Client: What part of the target does this minibinder cover? The target is an MmcQ/YjbR family DNA-binding protein from Pseudomonadota.

Target sequence: MNLKRYNQYCRSKHASTYVNQWGGSDVWKIGGKVFALARVDKNDILGISFKTSEANFYFLREKDNYRPAPYLASRGMLWIQYYDSTLKHSLATDSDPIIDEELAYYLDESYRLVSLNLTKKLQRELGLI

Starting binder, 88 residues: MEERIAPMIFKAKGKEYRLKVRVRAKDISKAGLEEAKKELVEKFKELAKKEGAKKATMEVKAELMGERFVFIAALRKGKVQSEVRRLR

The two are predicted to dock like this:
Amino acid sequence: MNLKRYNQYCRSKHASTYVNQWGGSDVWKIGGKVFALARVDKNDILGISFKTSEANFYFLREKDNYRPAPYLASRGMLWIQYYDSTLKHSLATDSDPIIDEELAYYLDESYRLVSLNLTKKLQRELGLI
Amino acid sequence: MEERIAPMIFKAKGKEYRLKVRVRAKDISKAGLEEAKKELVEKFKELAKKEGAKKATMEVKAELMGERFVFIAALRKGKVQSEVRRLR
Repeated sequence: MNLKRYNQYCRSKHASTYVNQWGGSDVWKIGGKVFALARVDKNDILGISFKTSEANFYFLREKDNYRPAPYLASRGMLWIQYYDSTLKHSLATDSDPIIDEELAYYLDESYRLVSLNLTKKLQRELGLI
Repeated sequence: MEERIAPMIFKAKGKEYRLKVRVRAKDISKAGLEEAKKELVEKFKELAKKEGAKKATMEVKAELMGERFVFIAALRKGKVQSEVRRLR
């Protein structure tokens, strides 16, 4: 998943909002809470970070191209970052459909988990329940 | 009852094992998938014990009744957590 497809996918989520923050990250929120962020580092490597269940956190941290999200995981948060340290050009148009489907699932799960932590009043206001 | 032979990726102690496992499910309801997951988790625990591993993971991708599923488990600090999801 390249940066363009990431933003398109997150934009498609109901009631999602976009913010460019934290020094140029593409941040997506639901109900004012972050469910996804993506950033291109100084080495032109794209990182996509998202919230996970406890099971997926411990599973994904042992999977190639996934790691505990820098900064967030060190603070005890169940966040994973997808990255590919062999790619030097995050703006490439190439996509692996299998990886894209996989990341879409984890972005959906992050959106769901973050949505569940909103107040029920806000969930109703946003049409989530 | 449906039964499939499916690939498992088992990781422990810095090694990756590619195995074949039997996945048995009465149906693809939530309860049926949880029972299939329970059997896979027991196999996972046996493998981790044989390796003497304190950390391990498994991933099993299987087609059941025409639908694709992923079963995962992770062992850490004596605790096993697992999840099943439908692929789409």

Consultant: Its strands lie across two helical stretches of the target and the adjoining loops. One stretch presents Ala55, Tyr58 and Phe59 amid polar and charged residues, and the other presents Tyr105 among glutamates. The structures and binding outcomes here are all computed, with nothing measured. Each variant is compared with the reference, the best design so far.

Client: Binder Glu16, on strand 2, has no steady contact with the target. Should I prioritize Glu16Lys when choosing which binders to make?

Consultant: Yes, predicted binding rises, and this becomes the reference. Lys16 has no steady partner either, though binder Arg88 gains a salt bridge to target Asp108 and binder Ile72 leaves target Asn56. A positive charge may suit this acidic surface, but no direct contact explains the gain.

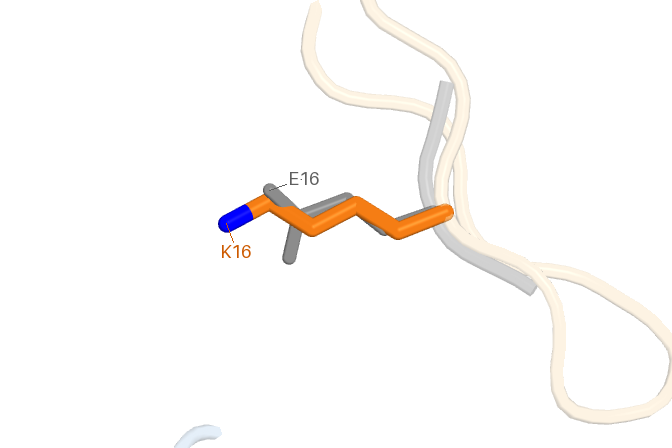
Glu16Lys, with the old side chain gray and the new one orange; target residues, blue in close-ups, are too distant to appear here. The close-ups each come from a single predicted structure, whose polar contacts are dashed; some don't hold up in repeat predictions, and the text doesn't count them.

Client: Binder Lys11, on strand 1, hydrogen-bonds to the backbone of target Glu62. Should I expect Lys11Leu to leave binding intact, or change it?

Consultant: Change it, much for the worse, according to the prediction. The variant cannot be placed on the target with confidence. Leucine's side chain cannot donate that hydrogen bond, so an anchor is probably lost.

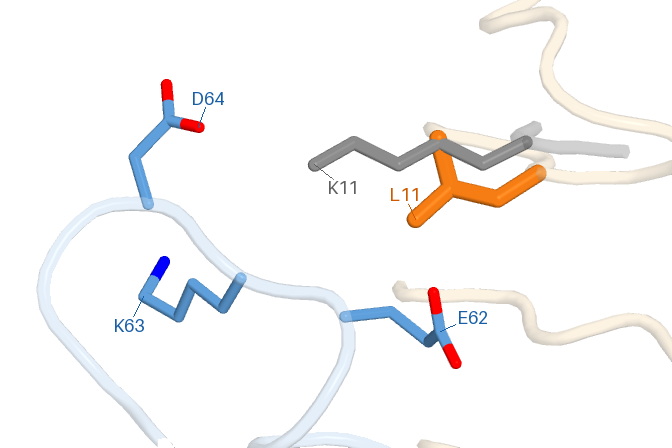
Lys11Leu beside target Glu62, Lys63 and Asp64.

Client: Binder Ala74, on strand 4, rests against target Tyr58. How's binding affected by Ala74Gln?

Consultant: Very negatively, in the model. Glutamine hydrogen-bonds to the backbone of target Ala55 and meets target Phe59. Salt bridges appear elsewhere, but binder Ile72 loses target Ala55 and binder Gln81 loses target Glu54. The longer side chain seems to displace its neighbours.

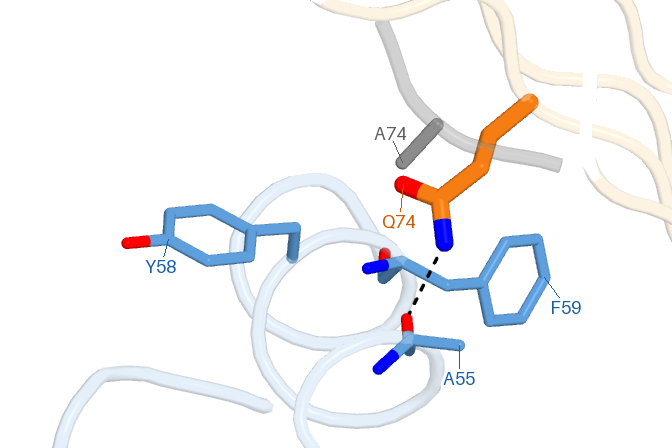
Ala74Gln with target Ala55, Tyr58 and Phe59.

Client: Binder Ser82, on strand 5, only grazes target Ala55. Should I prioritize Ser82Tyr?

Consultant: No, predicted binding falls. Tyrosine makes little more of that contact. Binder Arg85 gains bonds to target Glu102 and Tyr106, while binder Arg88 loses its bridge to target Asp108. These mixed shifts don't clearly explain the decline.

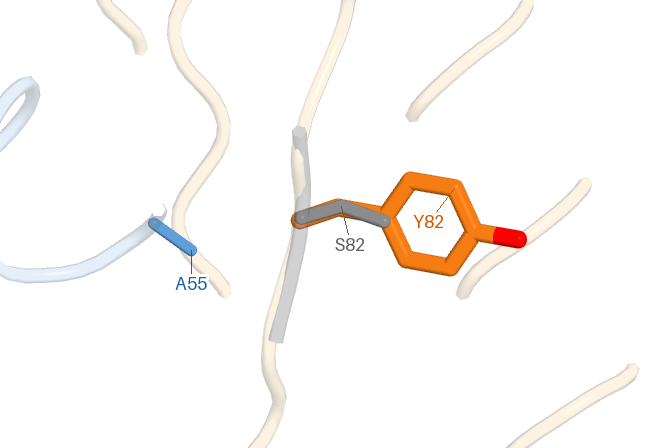
Ser82Tyr near target Ala55.

Client: Binder Arg85, also on strand 5, lies against target Tyr105. Would Arg85Lys leave binding intact?

Consultant: Yes, computed binding is about the same, so the reference stays. Lysine keeps that contact and hydrogen-bonds to target Asn56 and Tyr106, while binder Arg88 loses a backbone hydrogen bond to target Glu101. New polar bonds may only repay the cost of shedding water.

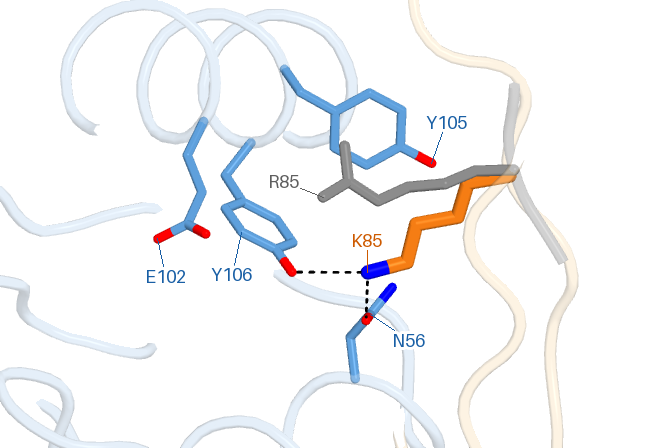
Arg85Lys among target Asn56, Glu102, Tyr105 and Tyr106.

Client: Binder Thr57, on strand 3, sits against target Phe59 and Glu62. How's binding affected by Thr57Met?

Consultant: Negatively, with a large predicted loss. Methionine keeps those partners and reaches target Lys63, but binder Ile72 loses target Ala55 and binder Glu83 loses its hydrogen bond to target Ser53. Binder Lys55 and Arg76 also approach the like-charged target Arg61. Extra length here probably shifts how the sheet sits.

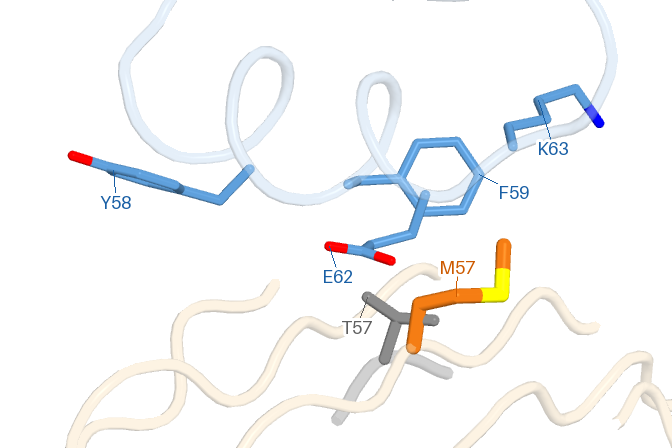
Thr57Met with target Tyr58, Phe59, Glu62 and Lys63.

Client: Binder Glu83, on strand 5, hydrogen-bonds to target Ser53 and Asn56 and touches Ala55, with the target's Glu109 nearby. Should I prioritize Glu83Lys?

Consultant: No, predicted binding falls steeply. Lysine only brushes target Asn56, Tyr105 and Glu109, and the hydrogen bonds disappear. Glutamate's ability to accept those bonds apparently matters more than relieving repulsion from target Glu109.

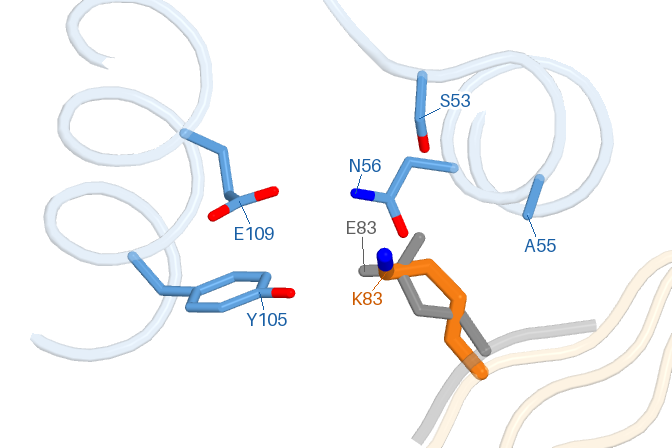
Glu83Lys with target Ser53, Ala55, Asn56, Tyr105 and Glu109.

Client: Back at binder Arg85, against target Tyr105, should I expect Arg85His to leave binding intact, or change it?

Consultant: Change it for the better, the model says, so His85 joins Lys16 in the reference. Histidine still meets target Tyr105, and its compact ring may suit that aromatic neighbour. Binder Lys11 and Lys16 also gain salt bridges to target Asp64, which may contribute, although binder Arg88 loses its backbone bond to target Glu101.

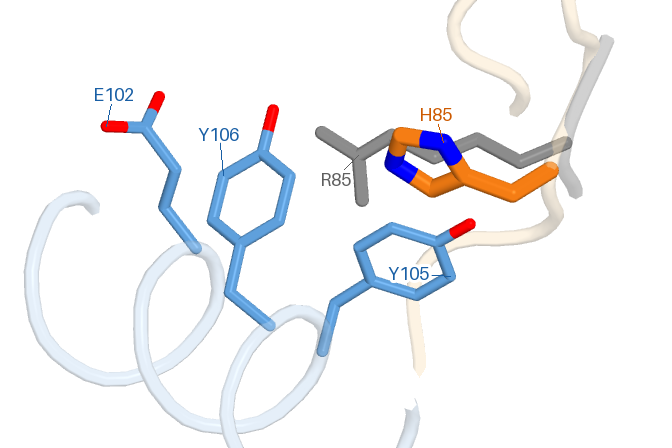
Arg85His beside target Glu102, Tyr105 and Tyr106.

Client: Binder Ala73, on strand 4, scarcely reaches target Phe59. How's binding affected by Ala73Glu?

Consultant: Negatively, by prediction. The contacts stay the same and don't explain it. Side chains alternate faces along a strand, so this one probably points away from the target, where a charge could disturb the binder's own packing.

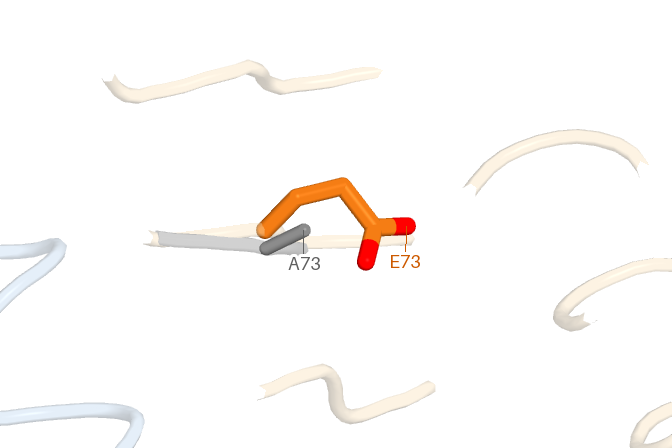
Ala73Glu, with no target residue close enough to draw.

Client: Next door, binder Ile72 nestles against target Ala55 and Phe59. Does Ile72Met deserve priority?

Consultant: No, expected binding falls. Methionine retains target Phe59 but loses Ala55. Both side chains are hydrophobic, so shape is the likely issue, with a long, flexible chain fitting less well than a compact, branched one.

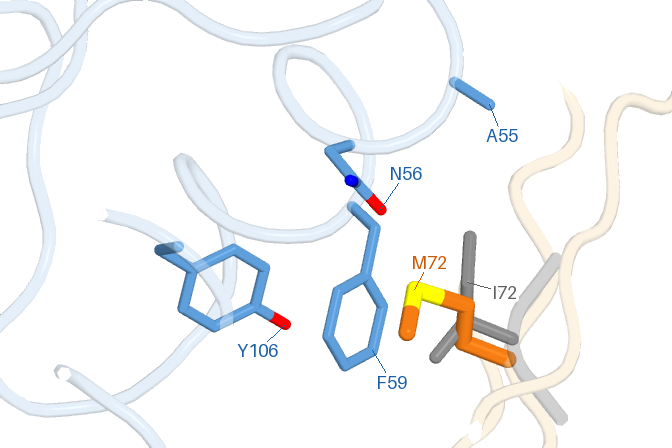
Ile72Met among target Ala55, Asn56, Phe59 and Tyr106.

Client: Binder Lys61, on strand 3, forms a salt bridge with target Glu102. Would Lys61Thr leave binding intact, or change it?

Consultant: Change it, with weaker binding predicted. Threonine finds no lasting contact with the target. Being short and neutral, it presumably gives up a useful attraction to the acidic helix.

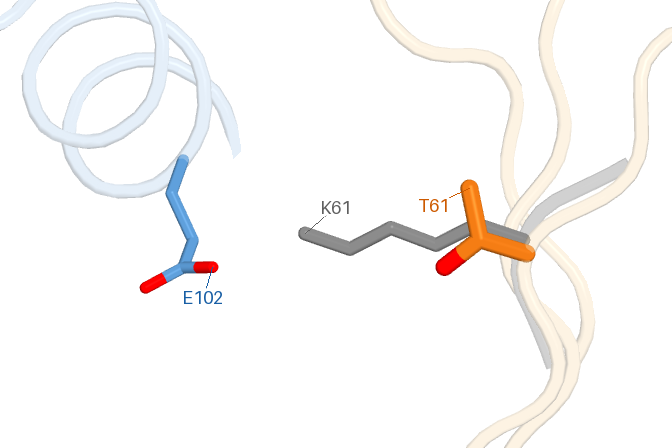
Lys61Thr near target Glu102.

Client: Returning to binder Ala73 and its marginal contact with target Phe59, how's binding affected by Ala73Ile?

Consultant: Negatively, in the model. Isoleucine hardly reaches target Phe59 either, and binder Lys55 settles against target Glu62, so the contacts offer no clear cause. Since charged and hydrophobic replacements both lose ground, alanine's small size may be what counts.

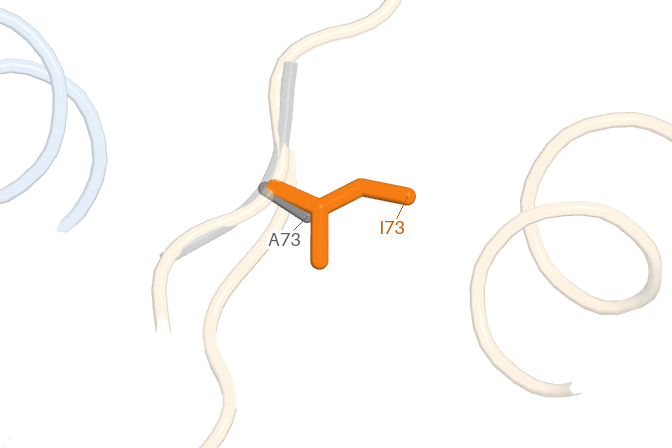
Ala73Ile, with no target residue within drawing range.

Client: Should I prioritize Thr57Trp, where the binder's threonine meets target Phe59 and Glu62?

Consultant: No, predicted binding drops sharply, and no reliable bound arrangement emerges. Together with the methionine result, this suggests that the space accommodates threonine but little more.

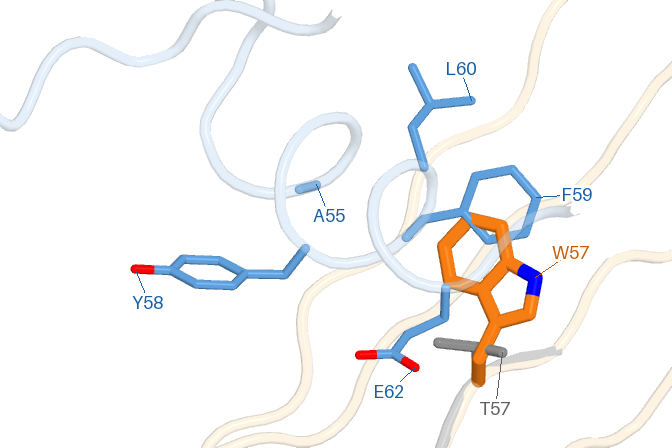
Thr57Trp laid onto the earlier design's pose, with target Ala55, Tyr58, Phe59, Leu60 and Glu62.

Client: Binder Ala74 touches target Tyr58. Should I expect Ala74Glu to preserve binding, or change it?

Consultant: Change it, with a severe predicted loss. The binder's placement becomes too uncertain to describe contacts. Glutamate probably crowds the site as glutamine seems to, while also pressing a charge against a hydrophobic patch.

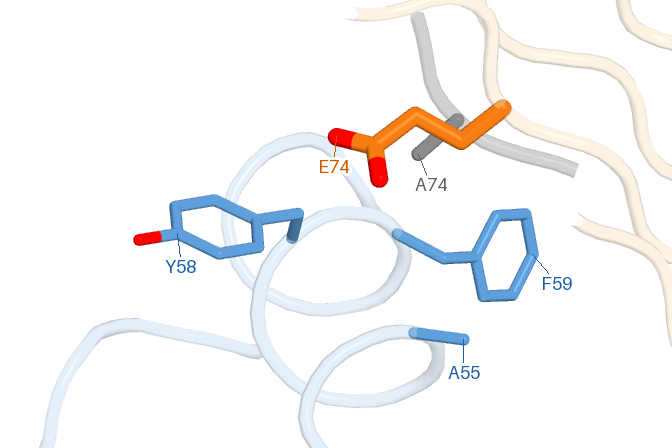
Ala74Glu with target Ala55, Tyr58 and Phe59.

Client: Binder Gln81, on strand 5, hydrogen-bonds to target Glu54 and lies against both it and Ala55. How's binding affected by Gln81Ala?

Consultant: It isn't, really, in the prediction, and the reference stays. Alanine keeps only the contact with target Ala55, and binder Lys79 loses its salt bridge to target Glu54. Those polar links therefore look dispensable.

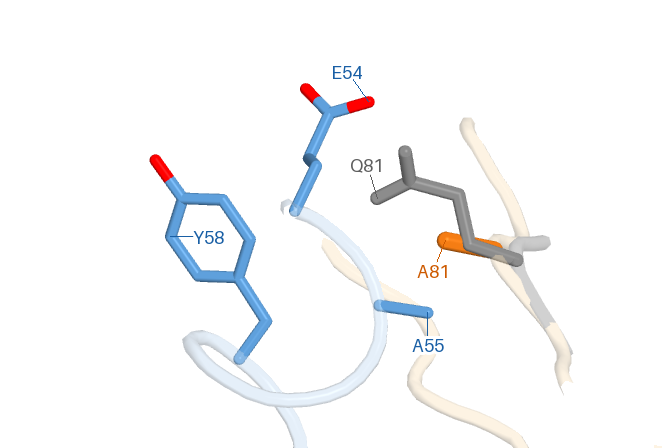
Gln81Ala beside target Glu54, Ala55 and Tyr58.

Client: With binder Gln81 still against target Glu54 and Ala55, should I prioritize Gln81Tyr?

Consultant: Yes, predicted binding rises, and Tyr81 enters the reference. The ring lies against target Glu54 and Ala55 and extends to Tyr58. The polar links to target Glu54 go, as does binder Arg76's hydrogen bond to target Tyr58, but broader aromatic packing plausibly outweighs them.

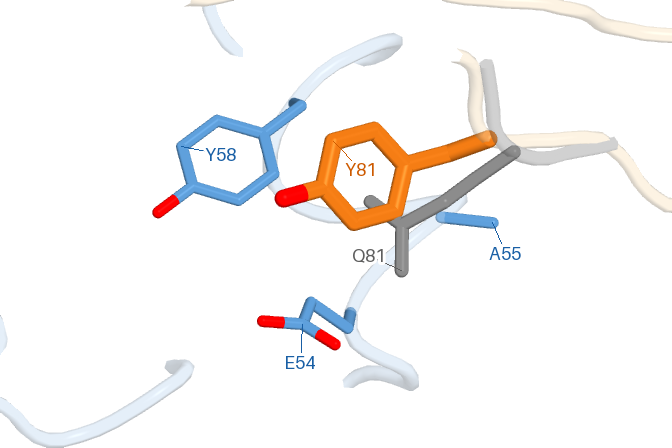
Gln81Tyr beside target Glu54, Ala55 and Tyr58.

Client: Binder Ile72 contacts target Ala55 and Phe59. Would Ile72Val leave binding intact, or change it?

Consultant: Leave it intact, as modelled, and the reference keeps isoleucine. Valine holds target Phe59 and loses Ala55, just as methionine does. That lost contact alone is thus unlikely to explain methionine's decline, and compact branching looks more important.

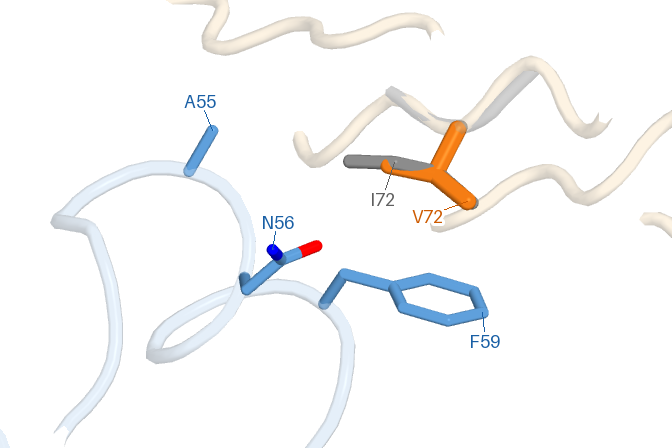
Ile72Val with target Ala55, Asn56 and Phe59.

Client: At that same contact with target Ala55 and Phe59, how's binding affected by Ile72Tyr?

Consultant: Very negatively, by prediction, and the model finds no trustworthy placement for the binder. The ring is probably too bulky for a space that suits isoleucine or valine.

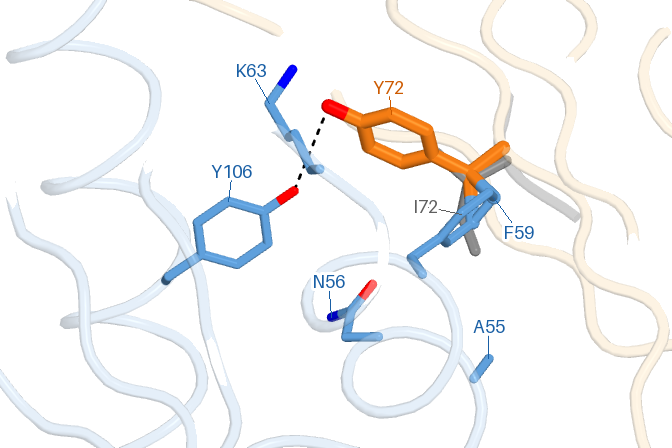
Ile72Tyr among target Ala55, Asn56, Phe59, Lys63 and Tyr106.

Client: Binder His85 leans on target Tyr105. Should I prioritize His85Val?

Consultant: No, computed binding falls. Valine still touches target Tyr105, but binder Lys16 loses target Asp64, binder Leu87 loses target Glu101, and binder Glu83 leaves target Ala55 and nears the like-charged Glu109. A short, branched side chain may support this edge less well than histidine, arginine or lysine.

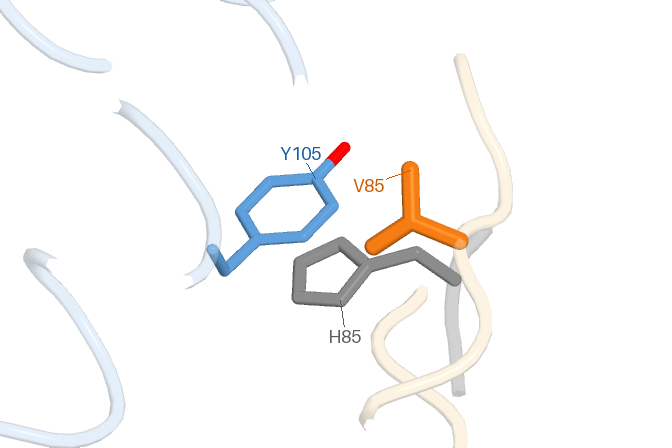
His85Val beside target Tyr105.

Client: Which design comes out best overall?

Consultant: The one carrying Glu16Lys, Arg85His and Gln81Tyr. Its predicted binding is far better than the starting design's, and its interface is modelled with confidence.

Final sequence: MEERIAPMIFKAKGKKYRLKVRVRAKDISKAGLEEAKKELVEKFKELAKKEGAKKATMEVKAELMGERFVFIAALRKGKVYSEVHRLR

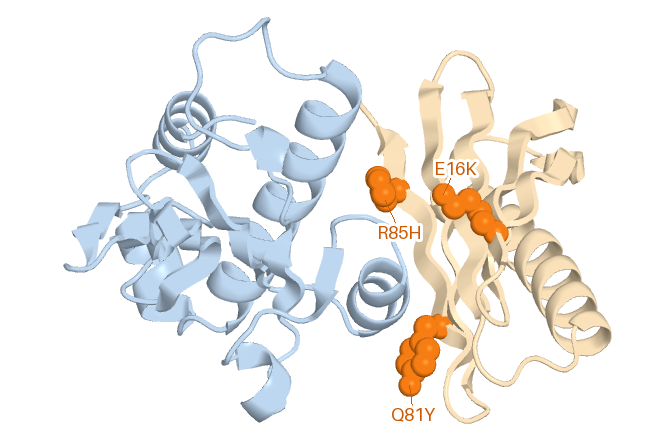
The whole final complex, with the target pale blue, the binder pale orange and the side chains that differ from the start as orange spheres.

Client: So what does this target want from a binder?

Consultant: The predictions favor compact side chains over the target's Ala55, Tyr58 and Phe59: threonine at binder position 57, isoleucine or valine at 72, and alanine at 74. Rings are favored at particular sites on strand 5, with binder Tyr81 reaching target Tyr58 and binder His85 against target Tyr105.

Around that patch, they favor binder Glu83 accepting hydrogen bonds from target Ser53 and Asn56, and lysines near acidic groups. Binder Lys11 holds the backbone of target Glu62 and shares target Asp64 with binder Lys16. Binder Lys61 also looks worth keeping, though its bridge to target Glu102 is not a steady feature of every model.

They argue against adding bulk at binder positions 57, 72 and 74, giving up the hydrogen bonds at 11 and 83, putting valine at 85, or enlarging 73 and 82, which hardly reach the target. Above all, they favor preserving the close fit over target Phe59, even when a larger side chain offers new contacts.